Designing a nanobody against a bacterial microcompartment protein

The target is a bacterial microcompartment protein that forms a homohexamer.

Target sequence: MGDALGLIETQGLVACIEAADAMCKAANVELIGYENVGSGLVTAMVKGDVGAVKAAVESGLEAAQRVGTVVTSLVIARPHNDIQKIVAQYKVTE

Starting nanobody, numbered sequentially along the chain: QVQLVESGGGLVQAGGSLRLSCAASGSTSGILEMGWYRQAPGKQRELVAAIVPGVGTAYADSVKGRFTLSRDNAKNTVYLQMNSLKPEDTAVYYCNVLQARKYWGQGTQVTVSS

Computed backbone of the complex, before any changes:
């Protein structure tokens, strides 16, 4: 599994679940988890090869926009070591 | 590998109630989401309700106030209590568990007659 990180942040959990579902269907990525960031905002995070993550985020954005509001989408092709530590904090188990 | 056992579907008159259950077994550590989707004939599968541990529970707008999703943490089982059922709720209901990938049950038919 590659190092790239993809994030979609939505208003509310419904759109975030739709985003995560579409991301995982669109490409060979692993959903790391969901994070409630406050004020009704929820983020879904995936990892994988950069090409897969880009395809996943594109599909997830489209799916989430059909059912709700996307606040942020982001692809980090080579996350710094500090980002890797943050990502590890959101995993429950692997 | 996760195995899903669904039960509780059937035929019910409008206004009635059903309770669906889904038990997950096998390699159940690290479950990120458990819930229910449904698919009516000629339509796409849609989210009904899902629990994301540590984050919350989501309901489709069409079922809010009528359906309640609950989880028995000790048994990795989710229940969907469906009240005030309408003919529009007629569909195959699929249990879904998300781990490294999505796992699906076989589906259980819910038919609501007028």
């Amino acid at each position: 599994m590659g190092d790239a990180l993809g994030l979609i942040e939505t208003q509310g959990l419904v759109a975030c679940i739709e985003a995560a579902d579409a991301m995982c269907k669109a490409a060979n990525v692993e959903l790391i988890g969901y994070e409630n960031v406050g004020s009704g905002l929820v983020t879904a995070m995936v990892k994988g090869d950069v090409g897969a993550v880009k395809a996943a985020v594109e599909s997830g954005l489209e799916a989430a926009q059909r059912v709700g509001t996307v606040v942020t989408s982001l692809v980090i092709a080579r996350p710094h070591n500090d980002i890797q530590k943050i990502v590890a904090q959101y995993k429950v188990t692997e | 590998q996760v195995q899903l056992v669904e039960s509780g579907g059937g035929l019910v008159q409008a206004g009635g109630s059903l309770r669906l259950s889904c038990a997950a077994s096998g390699s159940t550590s690290g479950i990120l989401e458990m819930g229910w989707y449904r698919q009516a004939p000629g339509k796409q599968r849609e989210l009904v309700a899902a629990i994301v541990p540590g984050v919350g529970t989501a309901y489709a707008d069409s079922v809010k106030g009528r359906f309640t999703l609950s989880r028995d943490n000790a048994k990795n089982t989710v229940y969907l209590q469906m009240n005030s059922l309408k003919p529009e709720d007629t569909a195959v209901y699929y249990c879904n568990v998300l781990q490294a990938r999505k796992y699906w049950g076989q589906g259980t038919q819910v038919t609501v007659s007028s």

All structures and binding outcomes here are computed predictions rather than measurements.

The first step makes Glu33→Gln/Ala100→Arg on the binder, and predicted binding rises over the starting design. The start has no reliable pose, but now Gln33 in CDR1 rests against target Ile17 and hydrogen-bonds to target Tyr34, while Arg100 in CDR3 finds no consistent partner. Both replacements make the binder more positive, which may suit a site bearing several acidic residues. The pair becomes the running best.

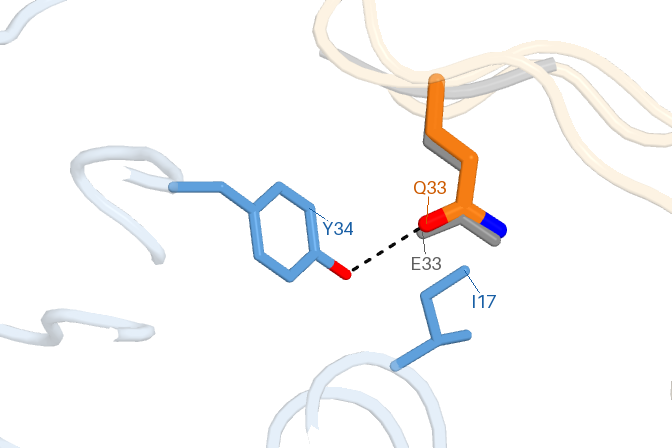
Glu33→Gln near target Ile17 and Tyr34, with the old side chain gray, the new one orange and target residues blue. The close-ups each come from a single predicted structure, whose polar contacts are dashed; the discussion ignores those that don't recur across predictions.

The Ser29→Asn/Pro53→Ala variant is predicted to bind far less tightly than the running best, with no dependable pose. Ser29 in CDR1 only grazes target Glu94, whereas Pro53 in CDR2 lies against it. Proline restricts the backbone, so its removal may loosen the loop.

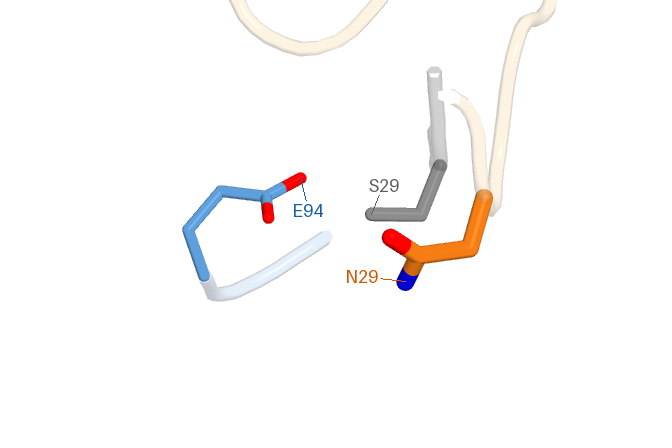
Ser29→Asn near target Glu94.

With Val55→Arg/Gly56→Pro, modelled binding is severely impaired and the pose becomes uncertain. Val55 in CDR2 nestles among target Leu13, Tyr34, Asn36 and Val42, and Gly56 brushes Leu13. A long, charged side chain probably fits this largely nonpolar patch poorly, and proline may forbid the backbone shape that glycine allows.

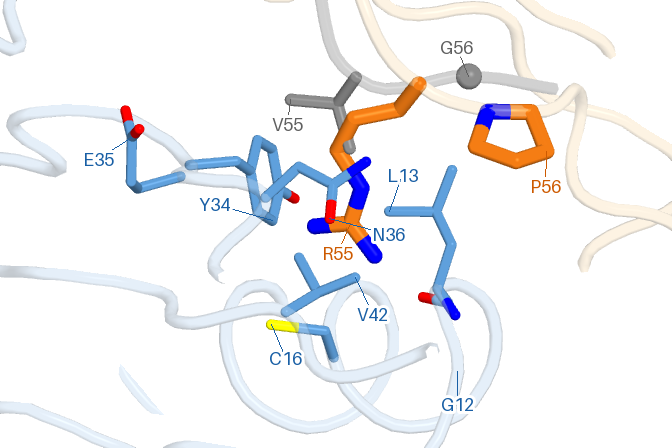
Val55→Arg/Gly56→Pro laid onto the earlier pose, with target residues including Leu13, Tyr34, Asn36 and Val42.

Ser29→Asn/Val55→Met lowers predicted binding. Asn29 makes no lasting contact. Met55 keeps target Asn36 and Val42 and reaches Glu35, but gives up Leu13 and Tyr34, suggesting that compact, branched valine fits better. Since a pose survives with Asn29 here, Pro53→Ala is the likelier cause of the earlier collapse.

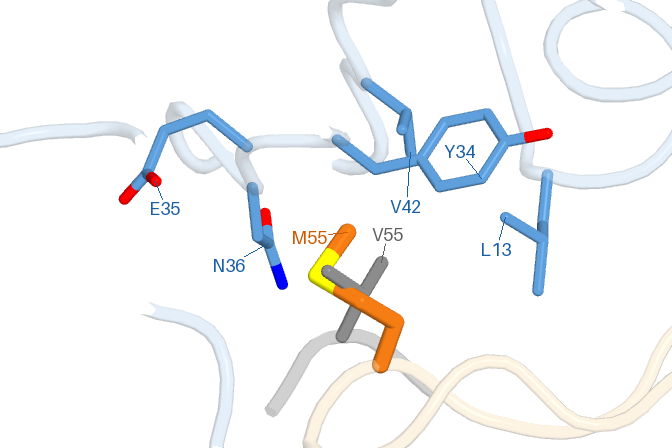
Val55→Met among target Leu13, Tyr34, Glu35, Asn36 and Val42.

The Val55→Ser/Gly56→Ser variant is expected to bind much more weakly, and no clear pose emerges. Small, polar serine presumably cannot replace valine's packing against target Leu13, Tyr34 and Val42, although the loss of glycine may also contribute.

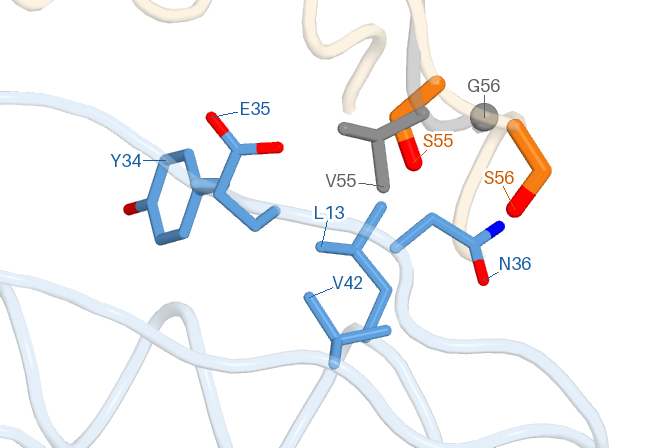
Val55→Ser/Gly56→Ser near target Leu13, Tyr34, Asn36 and Val42.

For Leu32→Asp/Ala58→Val, computed binding suffers badly and the binder has no settled position. Leu32 in CDR1 covers target Leu31, Gly33 and Val92, an uncharged surface where burying a carboxylate is likely costly. Ala58 in CDR2 sits against target Leu13 and Val14, where valine may lack room.

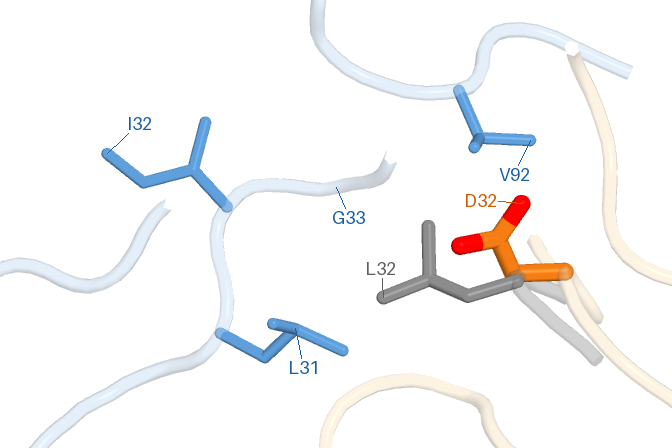
Leu32→Asp laid onto the earlier pose, near target Leu31, Ile32, Gly33 and Val92.

Leu32→Tyr/Arg101→Lys brings predicted binding down. Tyr32 hydrogen-bonds to the backbone of target Ile32 and touches Ile32, Gly33 and Lys91, but leaves Leu31 and Val92. Neither residue at binder position 101 engages the target consistently, while binder Lys102 gains contact with target Asp21. The new contacts apparently fail to repay the lost nonpolar packing.

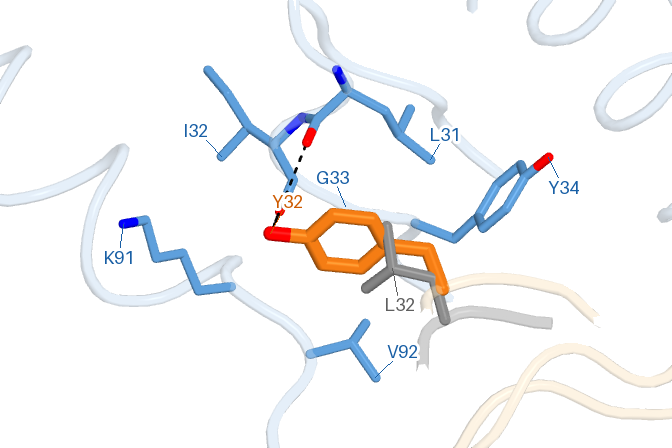
Leu32→Tyr near target Leu31, Ile32, Gly33, Lys91 and Val92.

The Ser29→Asp/Gln33→Pro variant is predicted to bind far less tightly and lacks a credible pose. Proline cannot reproduce the hydrogen bond from Gln33 to target Tyr34 and may distort CDR1. Asp29 would also bring negative charge near target Glu94.

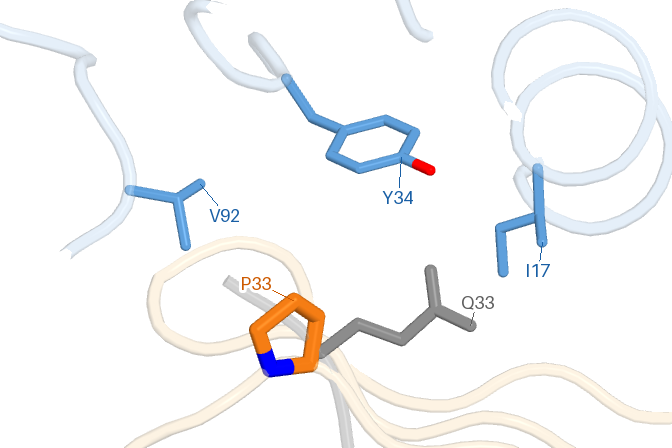
Gln33→Pro near target Ile17, Tyr34 and Val92.

With Gln33→Phe/Val52→Thr, modelled binding is heavily impaired, again without a defined pose. Phenylalanine has no polar group to offer target Tyr34. Threonine resembles Val52 of CDR2 in shape, but puts a hydroxyl where valine meets target Leu13 and Tyr34. Either mismatch could be responsible.

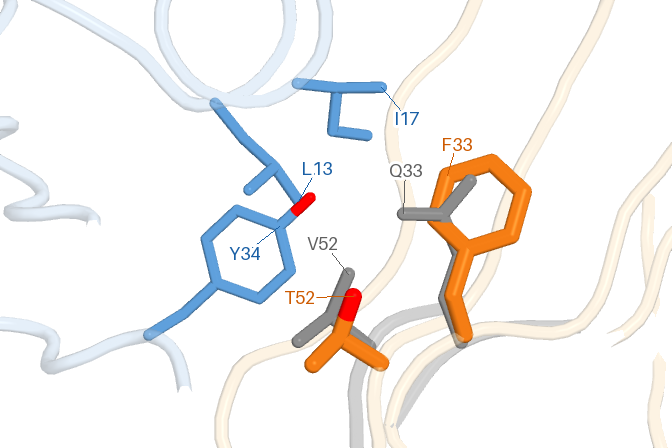
Gln33→Phe/Val52→Thr laid onto the earlier pose, near target Leu13, Ile17 and Tyr34.

Leu32→Met/Gly54→Thr raises predicted binding. Gly54 in CDR2 has no regular partner, but Thr54 hydrogen-bonds to the backbone of target Tyr34. Met32 retains only target Val92 among leucine's contacts. The new bond to a target strand is a plausible source of the gain, though the replacements are not tested separately. Both enter the running best.

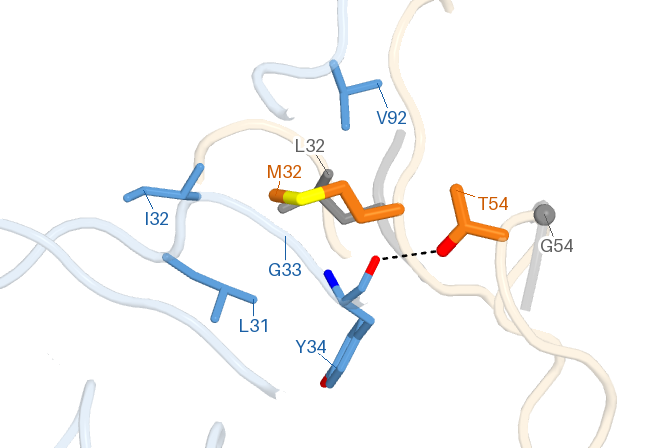
Leu32→Met/Gly54→Thr near target Leu31, Gly33, Tyr34 and Val92.

The Val52→Ile/Tyr59→Trp variant is expected to bind much less tightly, with no trustworthy pose. Both replacements enlarge CDR2 residues. Val52 already meets target Leu13 and Tyr34, and Tyr59 skims Val14, so the extra bulk may crowd the interface.

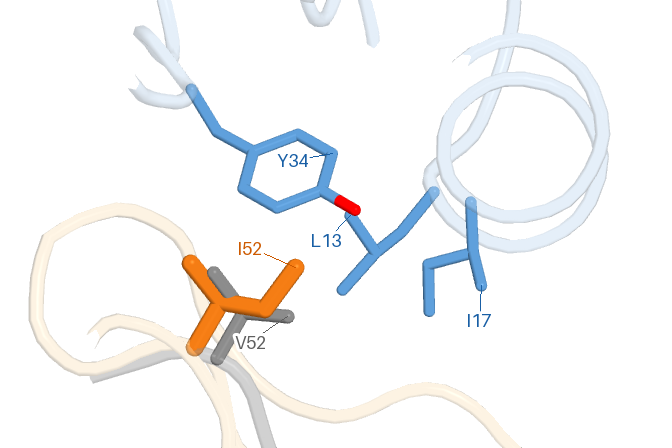
Val52→Ile near target Leu13, Ile17 and Tyr34.

For Gly56→Ile/Lys102→His, computed binding deteriorates sharply and the pose is unresolved. In the running best, Lys102 in CDR3 forms a salt bridge with target Asp21, which mostly neutral histidine is unlikely to keep. Isoleucine may also strain CDR2 where Gly56 passes target Leu13.

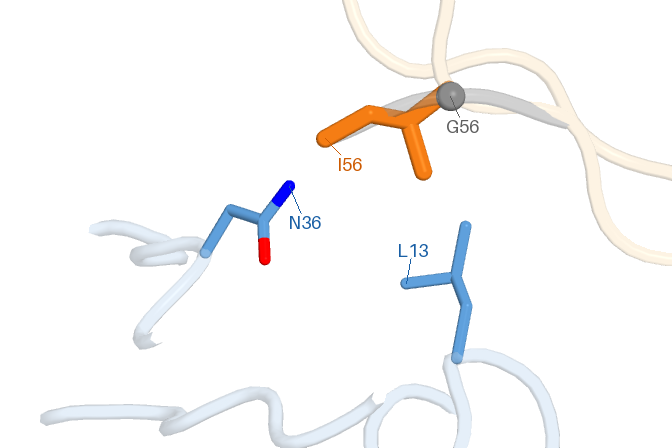
Gly56→Ile laid onto the earlier pose, near target Leu13 and Asn36.

Met32→Leu/Gln33→Glu, which restores two starting residues, sends predicted binding far down. Leu32 touches target Leu31 instead of Val92, and Glu33 still hydrogen-bonds to target Tyr34. However, binder Tyr37 loses its hydrogen bond to target Asp21, and binder Thr54 loses its bond to the Tyr34 backbone. Leucine served in an earlier running best, so suspicion falls on placing glutamate's charge near an acidic target helix.

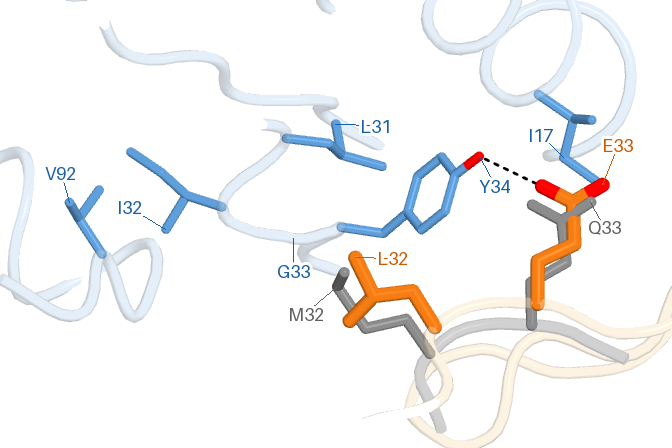
Met32→Leu/Gln33→Glu near target Ile17, Leu31, Tyr34 and Val92.

The Gly30→Gln/Ala58→Pro variant is predicted to bind far more weakly and yields no firm pose. Gly30 in CDR1 lightly touches target Val92, and Ala58 rests on target Leu13 and Val14. Removing a glycine and adding a proline could reshape both loops.

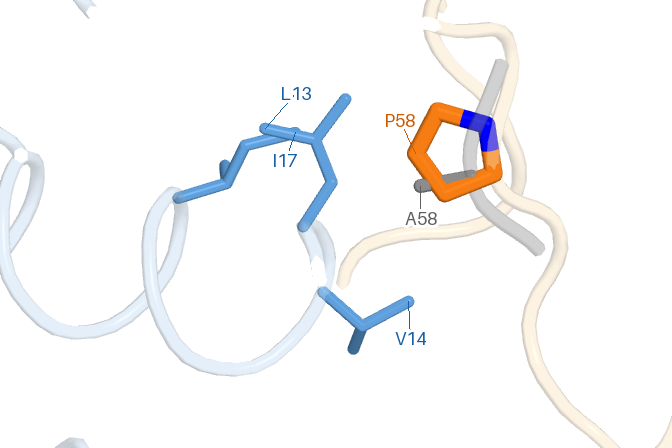
Ala58→Pro near target Leu13, Val14 and Ile17.

With Ala58→Gln/Leu98→Ala, modelled binding is greatly impaired and no convincing pose remains. Glutamine brings a longer, polar side chain to target Leu13 and Val14, where it may not fit. Alanine shortens the CDR3 residue that leans on target Leu31.

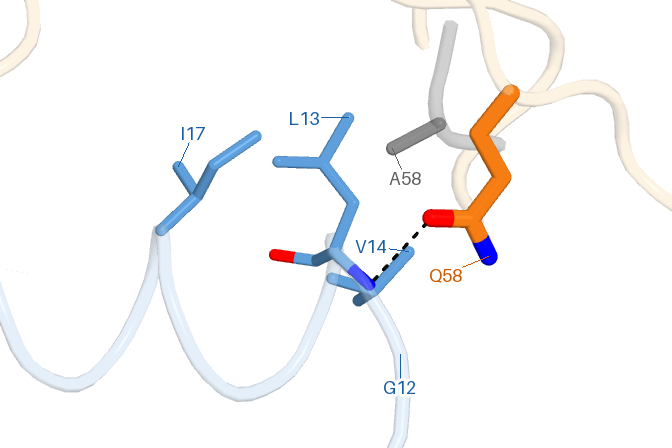
Ala58→Gln near target Leu13, Val14 and Ile17.

Ala58→Val/Lys102→Phe causes a steep fall in predicted binding, leaving the pose in doubt. Phenylalanine cannot form lysine's salt bridge with target Asp21, and valine again adds bulk against target Leu13 and Val14. Every variant that enlarges Ala58 has lost its pose, hinting at a tight space.

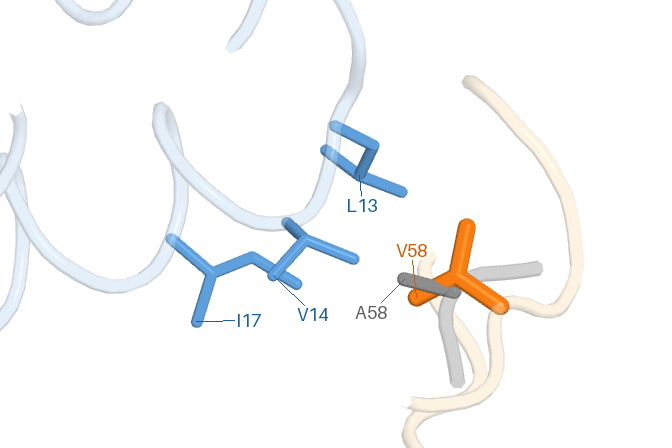
Ala58→Val near target Leu13, Val14 and Ile17.

The Gly30→Asn/Gly56→Gln variant is expected to bind far less tightly. Asn30 makes fuller contact with target Val92, Gln56 still just brushes target Leu13, and binder Met32 gains target Ile32, while binder Ala58 loses target Val14. These modest shifts do not explain so large a drop; the glycines may matter for loop shape.

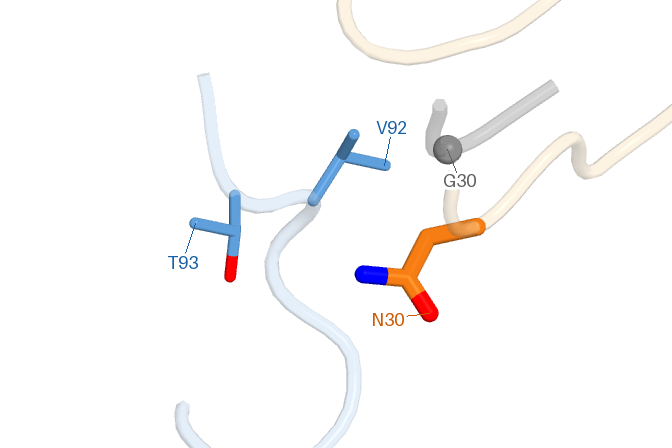
Gly30→Asn near target Val92 and Thr93.

With Leu98→Ala/Lys102→Phe, predicted binding is greatly improved. Phe102 trades the salt bridge for packing across Ala20, Asp21 and Cys24 on the target helix, and Ala98 nearly withdraws from target Leu31. Binder Arg100 now lies against target Glu30 and forms a backbone-to-backbone hydrogen bond with Leu31. Binder Met32 gains target Ile32, although binder Tyr37 loses its hydrogen bond to Asp21.

The smaller residue may let CDR3 approach the target strand while the aromatic ring covers the helix. Each replacement fared poorly when paired with a change at position 58, suggesting either that those changes did the damage or that these two need each other. Both are kept.

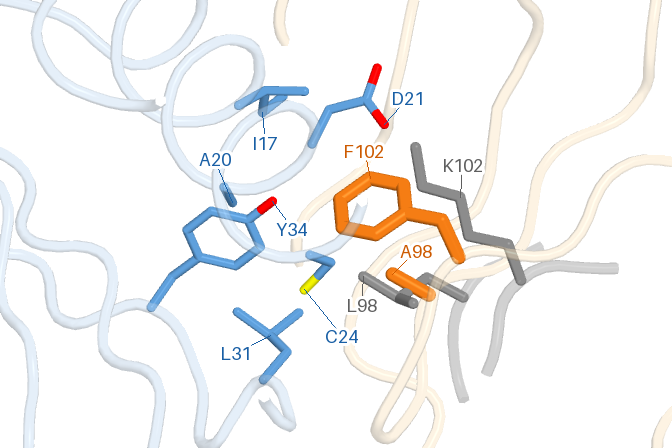
Leu98→Ala/Lys102→Phe near target Ala20, Asp21, Cys24 and Leu31.

This variant is the best overall. It carries Leu32→Met/Glu33→Gln/Gly54→Thr/Leu98→Ala/Ala100→Arg/Lys102→Phe, has a confidently modelled interface, and is predicted to bind far better than the start.

Final sequence: QVQLVESGGGLVQAGGSLRLSCAASGSTSGIMQMGWYRQAPGKQRELVAAIVPTVGTAYADSVKGRFTLSRDNAKNTVYLQMNSLKPEDTAVYYCNVAQRRFYWGQGTQVTVSS

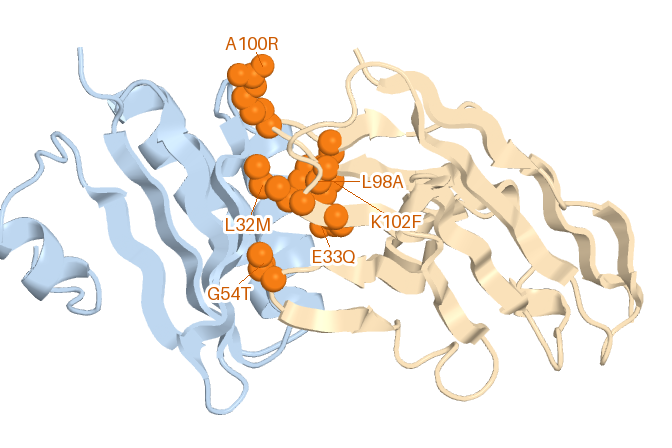
The final complex, with the target pale blue, the binder pale orange and side chains that differ from the start as orange spheres.

The predictions favor a binder that covers the target's helix with nonpolar side chains and hydrogen-bonds to the backbone of the neighboring strands. Compact binder residues Val52, Val55 and Ala58 surround target Leu13, with both valines also meeting Tyr34. Framework Leu47 covers target Val14 and Ile17. Farther along the helix, aromatic Phe102, accompanied by a small residue at binder position 98, spans target Ala20, Asp21 and Cys24, and framework Trp104 also meets Asp21. Along the strands, flexible, nonpolar Met32 lies over target Leu31, Ile32 and Gly33. Neutral Gln33 and small, polar Thr54 hydrogen-bond to target Tyr34, and Arg100 pairs its backbone with target Leu31.

The predictions disfavor acidic residues at binder positions 32 and 33, added bulk at 52 or 58, and replacement of Val55, Pro53, Gly30 or Gly56. Because every step pairs two replacements, these single-position preferences remain inferences.